Redesigning a nanobody against a PAAR domain protein

The target was a zinc-binding Pro-Ala-Ala-Arg (PAAR) domain-containing protein from Rhodanobacteraceae.

Target sequence: MTGRLIVVGDLHSHGGTMEHGCAHARIDGLAIVRLGDEAACPQHGKTRVATASSGIRYHGAVAACDGDELECGAVLMARQHRVTRI

Starting nanobody, numbered sequentially along the chain: QVQLVESGGGLVQAGGSLRLSCAASGFTISDDHAWWYRQAPGKEREWVAAINSNGSGTWYADSVKGRFTISRDNAKNTVYLQMNSLKPEDTAVYYCNVARQLFYLPAVRYWGQGTQVTVSA

Here is the predicted structure of the unmutated complex.
């Protein structure tokens, strides 16, 4: 799958911002968000990345893509202007 | 000058329909995600719906699924919320939110001033 990866600063459908990611895996200086990373939801409080469909591991955890979900049901939304990695 | 203006609110009987519009000026929304929220008197603002920048994904709060549809017309620089089968509990001020997310920069969020929707029993 060549979908867009989620990085710190990307938004989710409940209106929050992804603030945590892998310190050692970055795209354009922004940390990659992975399965199990903590997130905040303005509606539901603390939550975590619940699905990760990229098929790509960074330091032991699978990276999340556009369309993956948080435990609270929010859907991750990749930013428009990010270069897709091969 | 960047501005979001909501319109289309009003008074409607239960079971009726309204279409809200959120027109952006001073910037082009075609690369930006958008949301609708609502706030009833004495309650916290609640998320209603979201749409991604190209319109391929839409998402809804459970309380409105099957009744509300978010859409966008990037040529008119506008986001819509079609509200069908309205109930008295849908009474609220409805707000549009657009997040401008430029490459490498934190998102800047813009809000409209809101449009009142009142649903009578």
């Amino acid at each position: 799958m060549t979908g867009r990866l989620i990085v710190v600063g990307d938004l989710h459908s409940h209106g929050g911002t992804m603030e945590h990611g892998c310190a050692h895996a970055r795209i354009d200086g922004l940390a990659i968000v992975r399965l199990g990373d903590e997130a905040a939801c303005p509606q539901h409080g603390k939550t975590r990345v619940a699905t990760a469909s990229s098929g790509i591991r960074y330091h032991g955890a699978v990276a999340a893509c556009d369309g993956d979900e948080l435990e609270c049901g929010a859907v991750l939304m990749a930013r428009q202007h990010r270069v897709t990695r091969i | 000058q960047v501005q979001l203006v909501e319109s289309g609110g009003g008074l409607v009987q239960a079971g009726g329909s309204l279409r809200l519009s959120c027109a952006a000026s001073g910037f082009t929304i075609s690369d930006d995600h958008a949301w609708w929220y609502r706030q009833a008197p004495g309650k916290e603002r609640e998320w209603v719906a979201a749409i991604n920048s190209n319109g391929s994904g839409t998402w809804y709060a459970d309380s409105v699924k099957g009744r509300f549809t978010i859409s966008r017309d990037n040529a008119k620089n506008t986001v819509y919320l079609q509200m069908n089968s309205l109930k008295p509990e849908d009474t609220a001020v409805y707000y549009c939110n657009v997040a401008r997310q430029l490459f490498y920069l934190p998102a800047v969020r813009y809000w409209g001033q809101g449009t009142q929707v009142t649903v009578s029993a």

All structures and binding outcomes here were predicted computationally, and none was measured in an experiment.

The first variant, Q101Y/R109Q, appeared to impair predicted binding severely compared with the starting nanobody, which remained the template. In the binder's CDR3 loop, Q101 had hydrogen-bonded to the backbone of target G9 and rested against target L11 and R79, while R109 had bonded to the backbone of target G15. The variant could not be placed reliably on the target, so its new contacts were unknown.

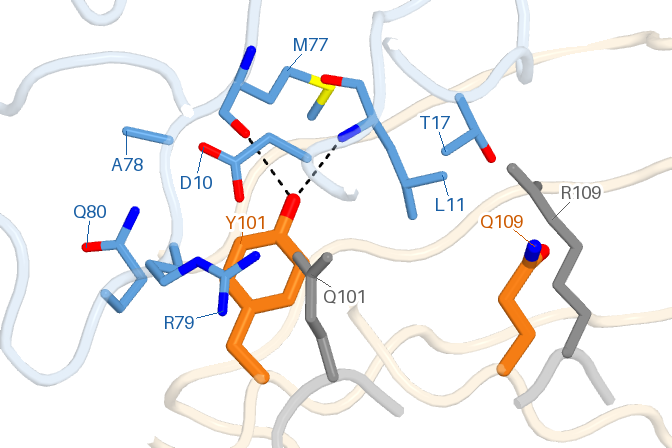
Q101Y/R109Q near target L11, T17 and R79, with old side chains in gray, new ones in orange and target residues in blue. Here and below, any dashes link polar atoms that lie close in one sampled model; the text follows the consensus of the predictions, so the two can differ.

Had the binder taken on H33Y/Y104N/R109N, the expected result would have been a large loss of binding. H33 had lain against target M77 and hydrogen-bonded to the backbone of target A78, and Y104 had bonded to target D28. With both replaced along with R109, no dependable complex emerged, and no single change could be blamed.

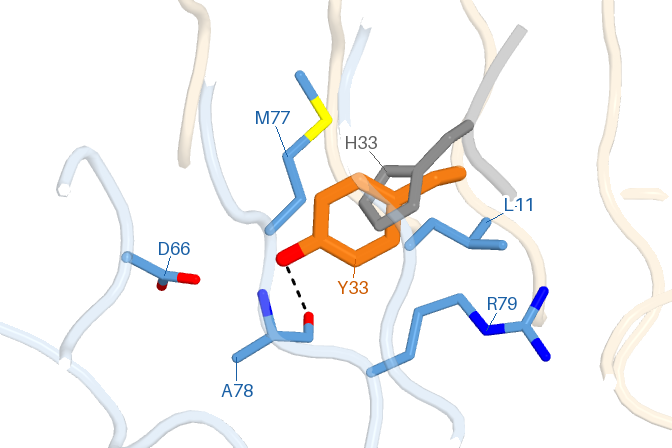
H33Y beside target L11, M77 and A78.

The predicted outcome of A50G/W59F/F103Y was a less stable complex. Glycine, lacking alanine's methyl group, hardly reached target S13, and F59 kept target S13 and V75 but lost M77. Y103 gained hydrogen bonds to target D28 and, through its backbone, R79. These apparently did not offset the losses, which included the bond from binder H33 to target A78.

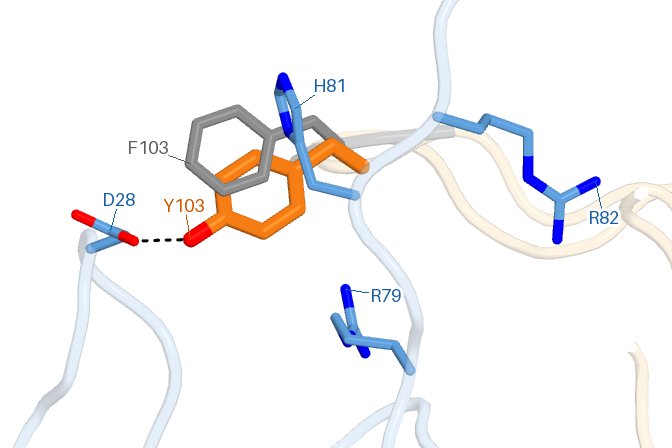
F103Y among target D28, R79 and H81.

F103D/R109N appeared to weaken modelled binding drastically. F103 had leaned on target D28 and H81, so an aspartate there might have been repelled by the acidic D28. But the arginine that reached target G15 was also gone, and there was no trustworthy structure to separate these explanations.

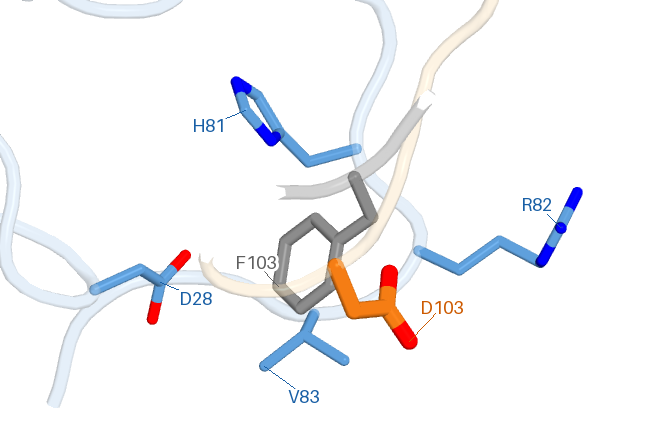
F103D near target D28, H81 and R82.

With W59P/Y104N, the prediction was essentially no change in binding, and the template was kept. P59 still touched target S13 and V75, though not M77, and N104 traded target D28 for L30. Binder W47 lost its backbone hydrogen bond to target Q43, while new bonds joined binder H33 to the target's M77 backbone and binder N52 to target D66. Neither large aromatic seemed indispensable, perhaps because these gains compensated.

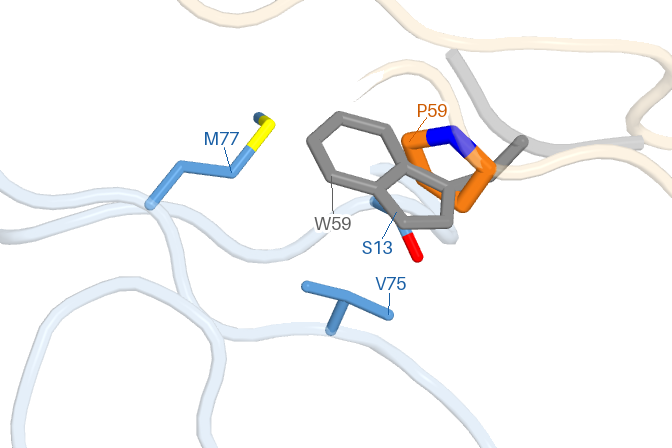
W59P beside target S13, V75 and M77.

The computed outcome of Q101R/L105I/R109I was a strongly destabilized complex. L105 had only grazed target R79, but Q101 and R109 had both hydrogen-bonded to the target's backbone, which an isoleucine side chain cannot do. Losing such bonds was a plausible cause, although the variant's placement was too uncertain to confirm it.

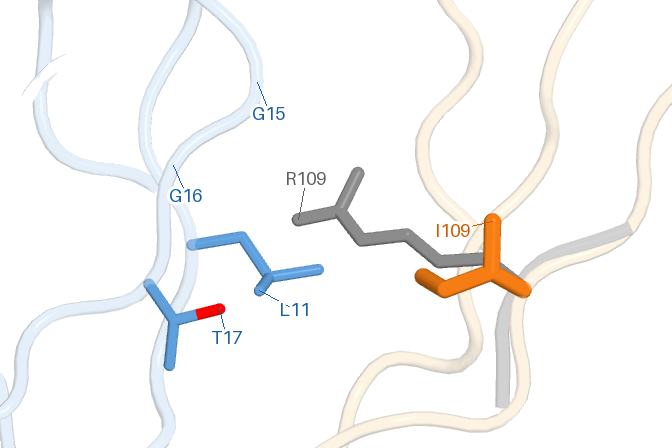
R109I near target L11, G15 and T17, with the variant laid onto the template's pose.

D31T/L105I appeared to reduce predicted binding. D31 had rested against target Q80, which T31 only brushed, and I105 had no lasting contact where leucine had skimmed target R79. Binder F103 also came away from target H81, suggesting a loosening of this edge of the interface.

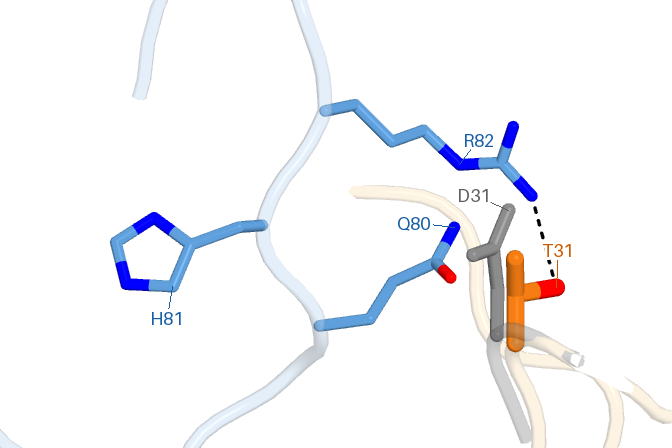
D31T near target Q80, H81 and R82.

When the binder took on D31I/W59Y, the result was an improvement in predicted binding, and this variant became the template. I31 gave up the contact with target Q80, so that contact alone was unlikely to explain the previous setback. Y59 covered target S13, V75 and M77, just as tryptophan had. The smaller ring may have fitted this largely nonpolar patch more comfortably, but the contacts did not explain the gain.

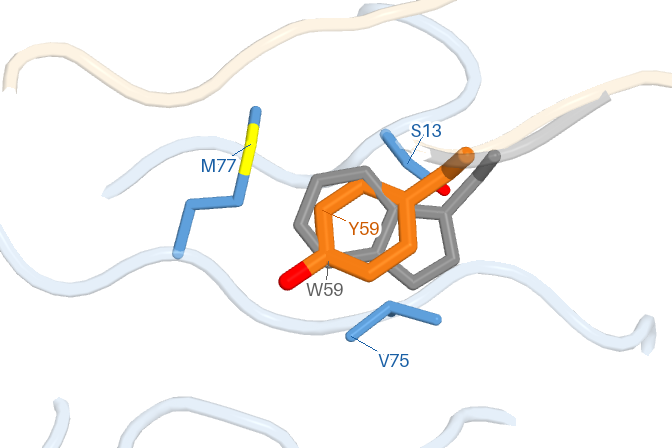
W59Y against target S13, V75 and M77.

The modelled outcome of H33S/N52M/Y104H was a far less stable complex. In the new template, H33 lay against target L11 and M77 and bonded to the A78 backbone, N52 just reached target M77, and Y104 touched target L30. The variant yielded no reliable arrangement. Serine was probably too small to do the histidine's work, though the other changes could also have contributed.

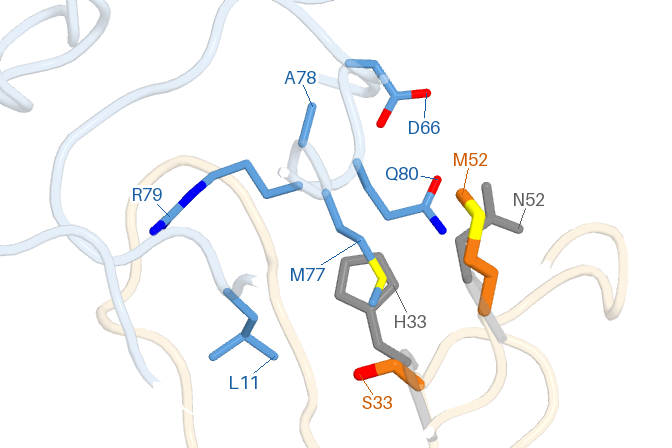
H33S/N52M near target L11, D66, M77 and A78.

N54R/Y59W appeared to damage predicted binding badly. N54 had hydrogen-bonded to target Q80, whereas arginine found no steady partner. The restored tryptophan held target M77 but not S13 or V75, the nanobody shifted, and its H33 lost the bond to target A78.

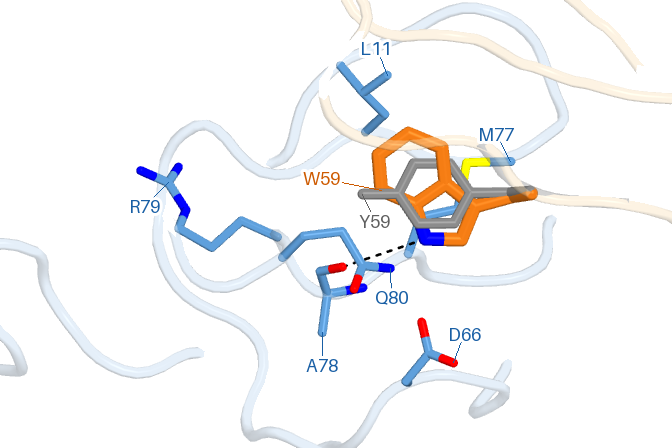
Y59W near target L11, M77 and A78, with the old binder laid onto the new pose.

Had the binder adopted H33N/Y59W, weaker binding would have been expected. N33 retained target L11 but lost M77 and the A78 backbone bond. The nanobody sat differently, with W59 leaving target S13 and V75 to lie against L11, M77 and A78 and bond to D66. Tryptophan thus took over some of the histidine's partners, apparently without making up for it.

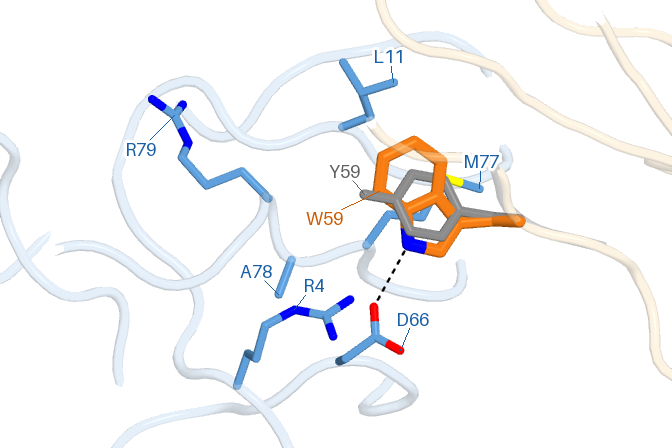
Y59W among target L11, D66, M77 and A78, with the old binder laid onto the new pose.

The predicted outcome of S53T/Y59F/R100D was a more stable complex, and these changes were carried into the template. T53 stayed against target Q80, and F59 kept target S13, V75 and M77, suggesting that this patch had no need of tyrosine's hydroxyl. R100 had made no consistent contact, and D100 only skimmed target R79, although replacing a positive charge near that arginine may have helped.

The surrounding contacts also rearranged. Binder D32 bonded to the target's Q80 backbone, the backbone of binder L102 bonded to target R79, and binder F103 met target L30. Meanwhile, binder Q101 let go of target G9 and R79, and binder W35 of target M77. The gain could not be assigned to any one change.

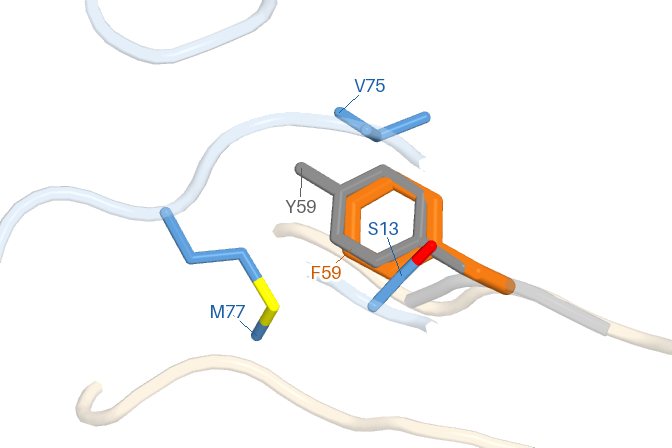
Y59F against target S13, V75 and M77.

T53N/F103R/L105T appeared to impair computed binding. N53 still touched target Q80, so CDR3 was the likelier source. F103 had rested on target L30 and R79, and L105 on target L30, but neither polar replacement held a contact. The backbone bonds from binder L102 and Y104 to target R79 also vanished, as though the nonpolar side chains had been keeping the loop in place.

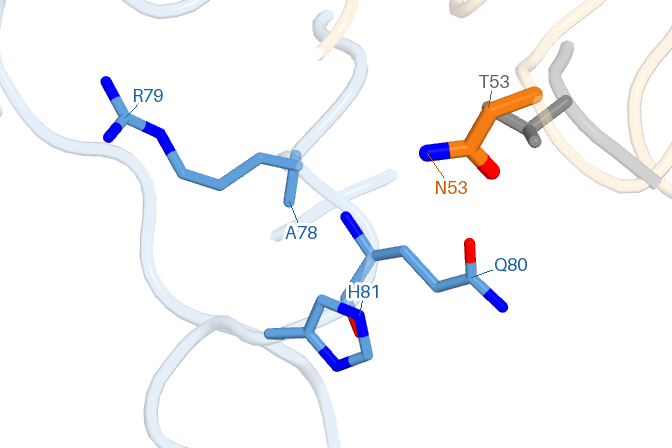
T53N near target R79, Q80 and H81.

Had the binder acquired H33T/Y104E, the predicted loss of binding would have been large. H33 had touched target L11 and M77 and bonded to the backbone at M77 and A78, while threonine kept only the nonpolar contact with M77. E104 preserved its backbone bond to target R79, although binder A107 slipped off that residue. The contacts pointed mainly to the missing histidine, without clearing the glutamate.

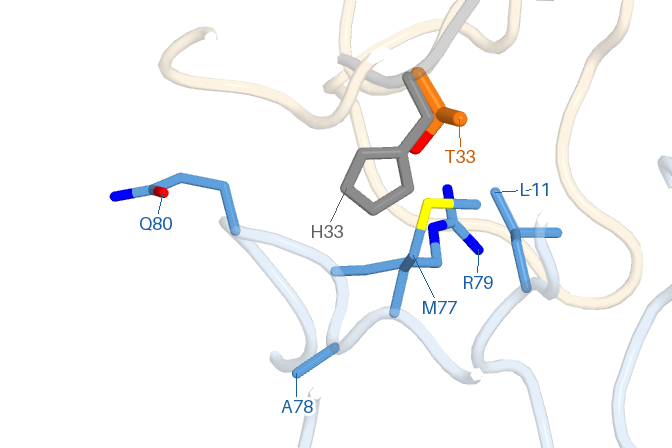
H33T beside target L11, M77 and A78.

The outcome computed for A50T/L102E/A107F was a destabilized complex. T50 added a hydrogen bond to the target's S13 backbone and a contact with M77, and F107 reached target L11 as well as R79. However, E102 lost the backbone bond to target R79, and binder D32 and H33 lost their bonds to the target's backbone. The added bulk may have displaced interactions worth more than those it made.

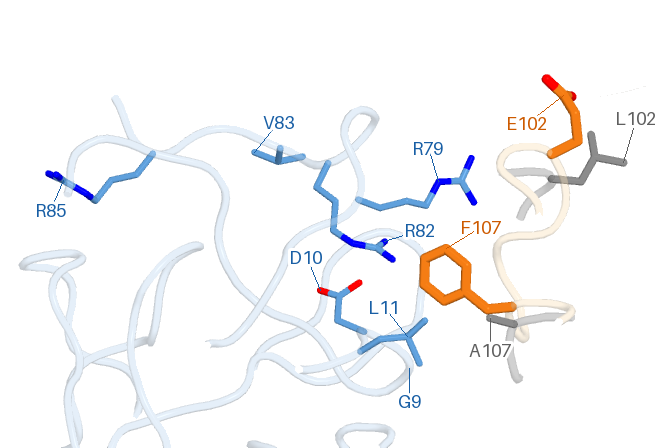
A107F/L102E near target G9, L11 and R79.

D32G/L105K appeared to lower predicted affinity. Glycine had no side chain to maintain the bond from D32 to the target's Q80 backbone, and lysine left target L30, only grazing R79. Binder F103 also lost target L30, while binder Y104 and A107 lost target R79. A positive charge seemed poorly suited to a site near a leucine and an arginine.

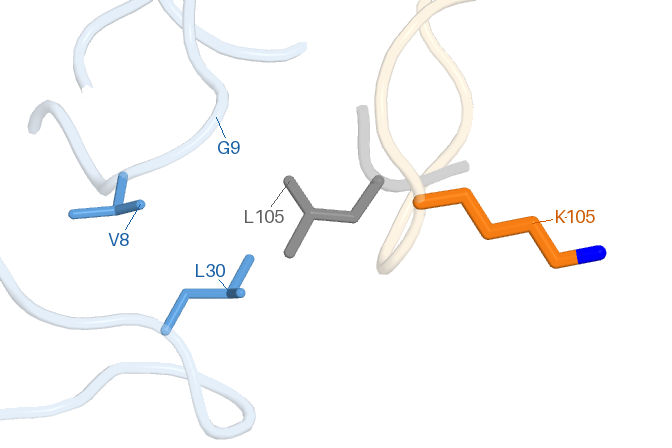
L105K near target V8, G9 and L30.

With A50L/R109V, the expected result was a severe loss of binding. L50 touched target M77 instead of S13, and V109 lay against target L11 where arginine had bonded to the G15 backbone. The nanobody shifted and gained some contacts, but its D32 lost target Q80, and its H33 lost target L11 and the M77 backbone bond. Leucine may have been too large for alanine's space, though losing R109 could have mattered as much.

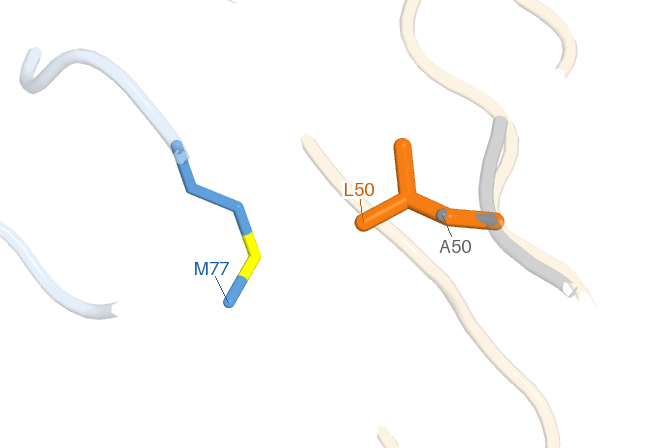
A50L beside target M77, with the old binder laid onto the new pose.

The best design by prediction was therefore the template carrying D31I/S53T/W59F/R100D relative to the start, and its interface was modelled with confidence.

Final sequence: QVQLVESGGGLVQAGGSLRLSCAASGFTISIDHAWWYRQAPGKEREWVAAINTNGSGTFYADSVKGRFTISRDNAKNTVYLQMNSLKPEDTAVYYCNVADQLFYLPAVRYWGQGTQVTVSA

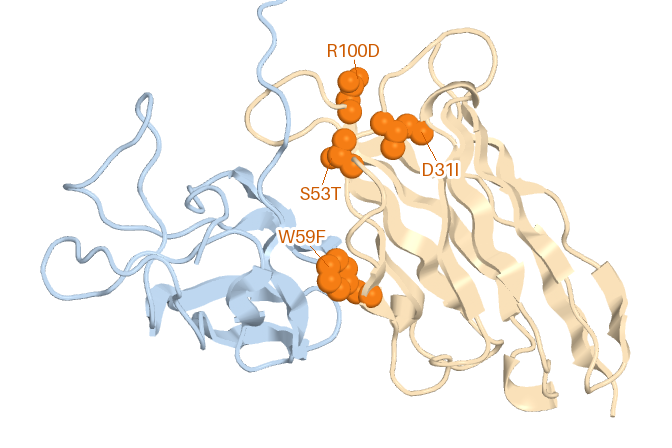
The whole final complex, with the target in pale blue, the binder in pale orange and the side chains changed from the start as orange spheres.

Overall, the predictions favored a binder that hydrogen-bonded to the target's exposed backbone while covering the nonpolar side chains beside it. Binder W35, Y37, W47 and R109 bonded along target H12 to G15, and binder D32 and H33 did so at target M77, A78 and Q80. W35, Y37 and W47 were never varied. Histidine seemed to suit position 33 because its ring could both pack and hydrogen-bond, and arginine to suit 109 as a long hydrogen-bond donor. Because changes always came in groups, all such preferences remained inferences.

Elsewhere, the predictions favored a small alanine at 50 against target S13, and phenylalanine or tyrosine at 59 over target S13, V75 and M77, although phenylalanine also appeared in a weaker variant. In CDR3 they favored nonpolar F103 and L105 against target L30, with the loop's backbone bonded to target R79. They argued against replacing H33 or R109, resizing A50, returning to tryptophan at 59, putting a charge at 103 or 105, and gaining contacts at the expense of existing bonds to the target's backbone.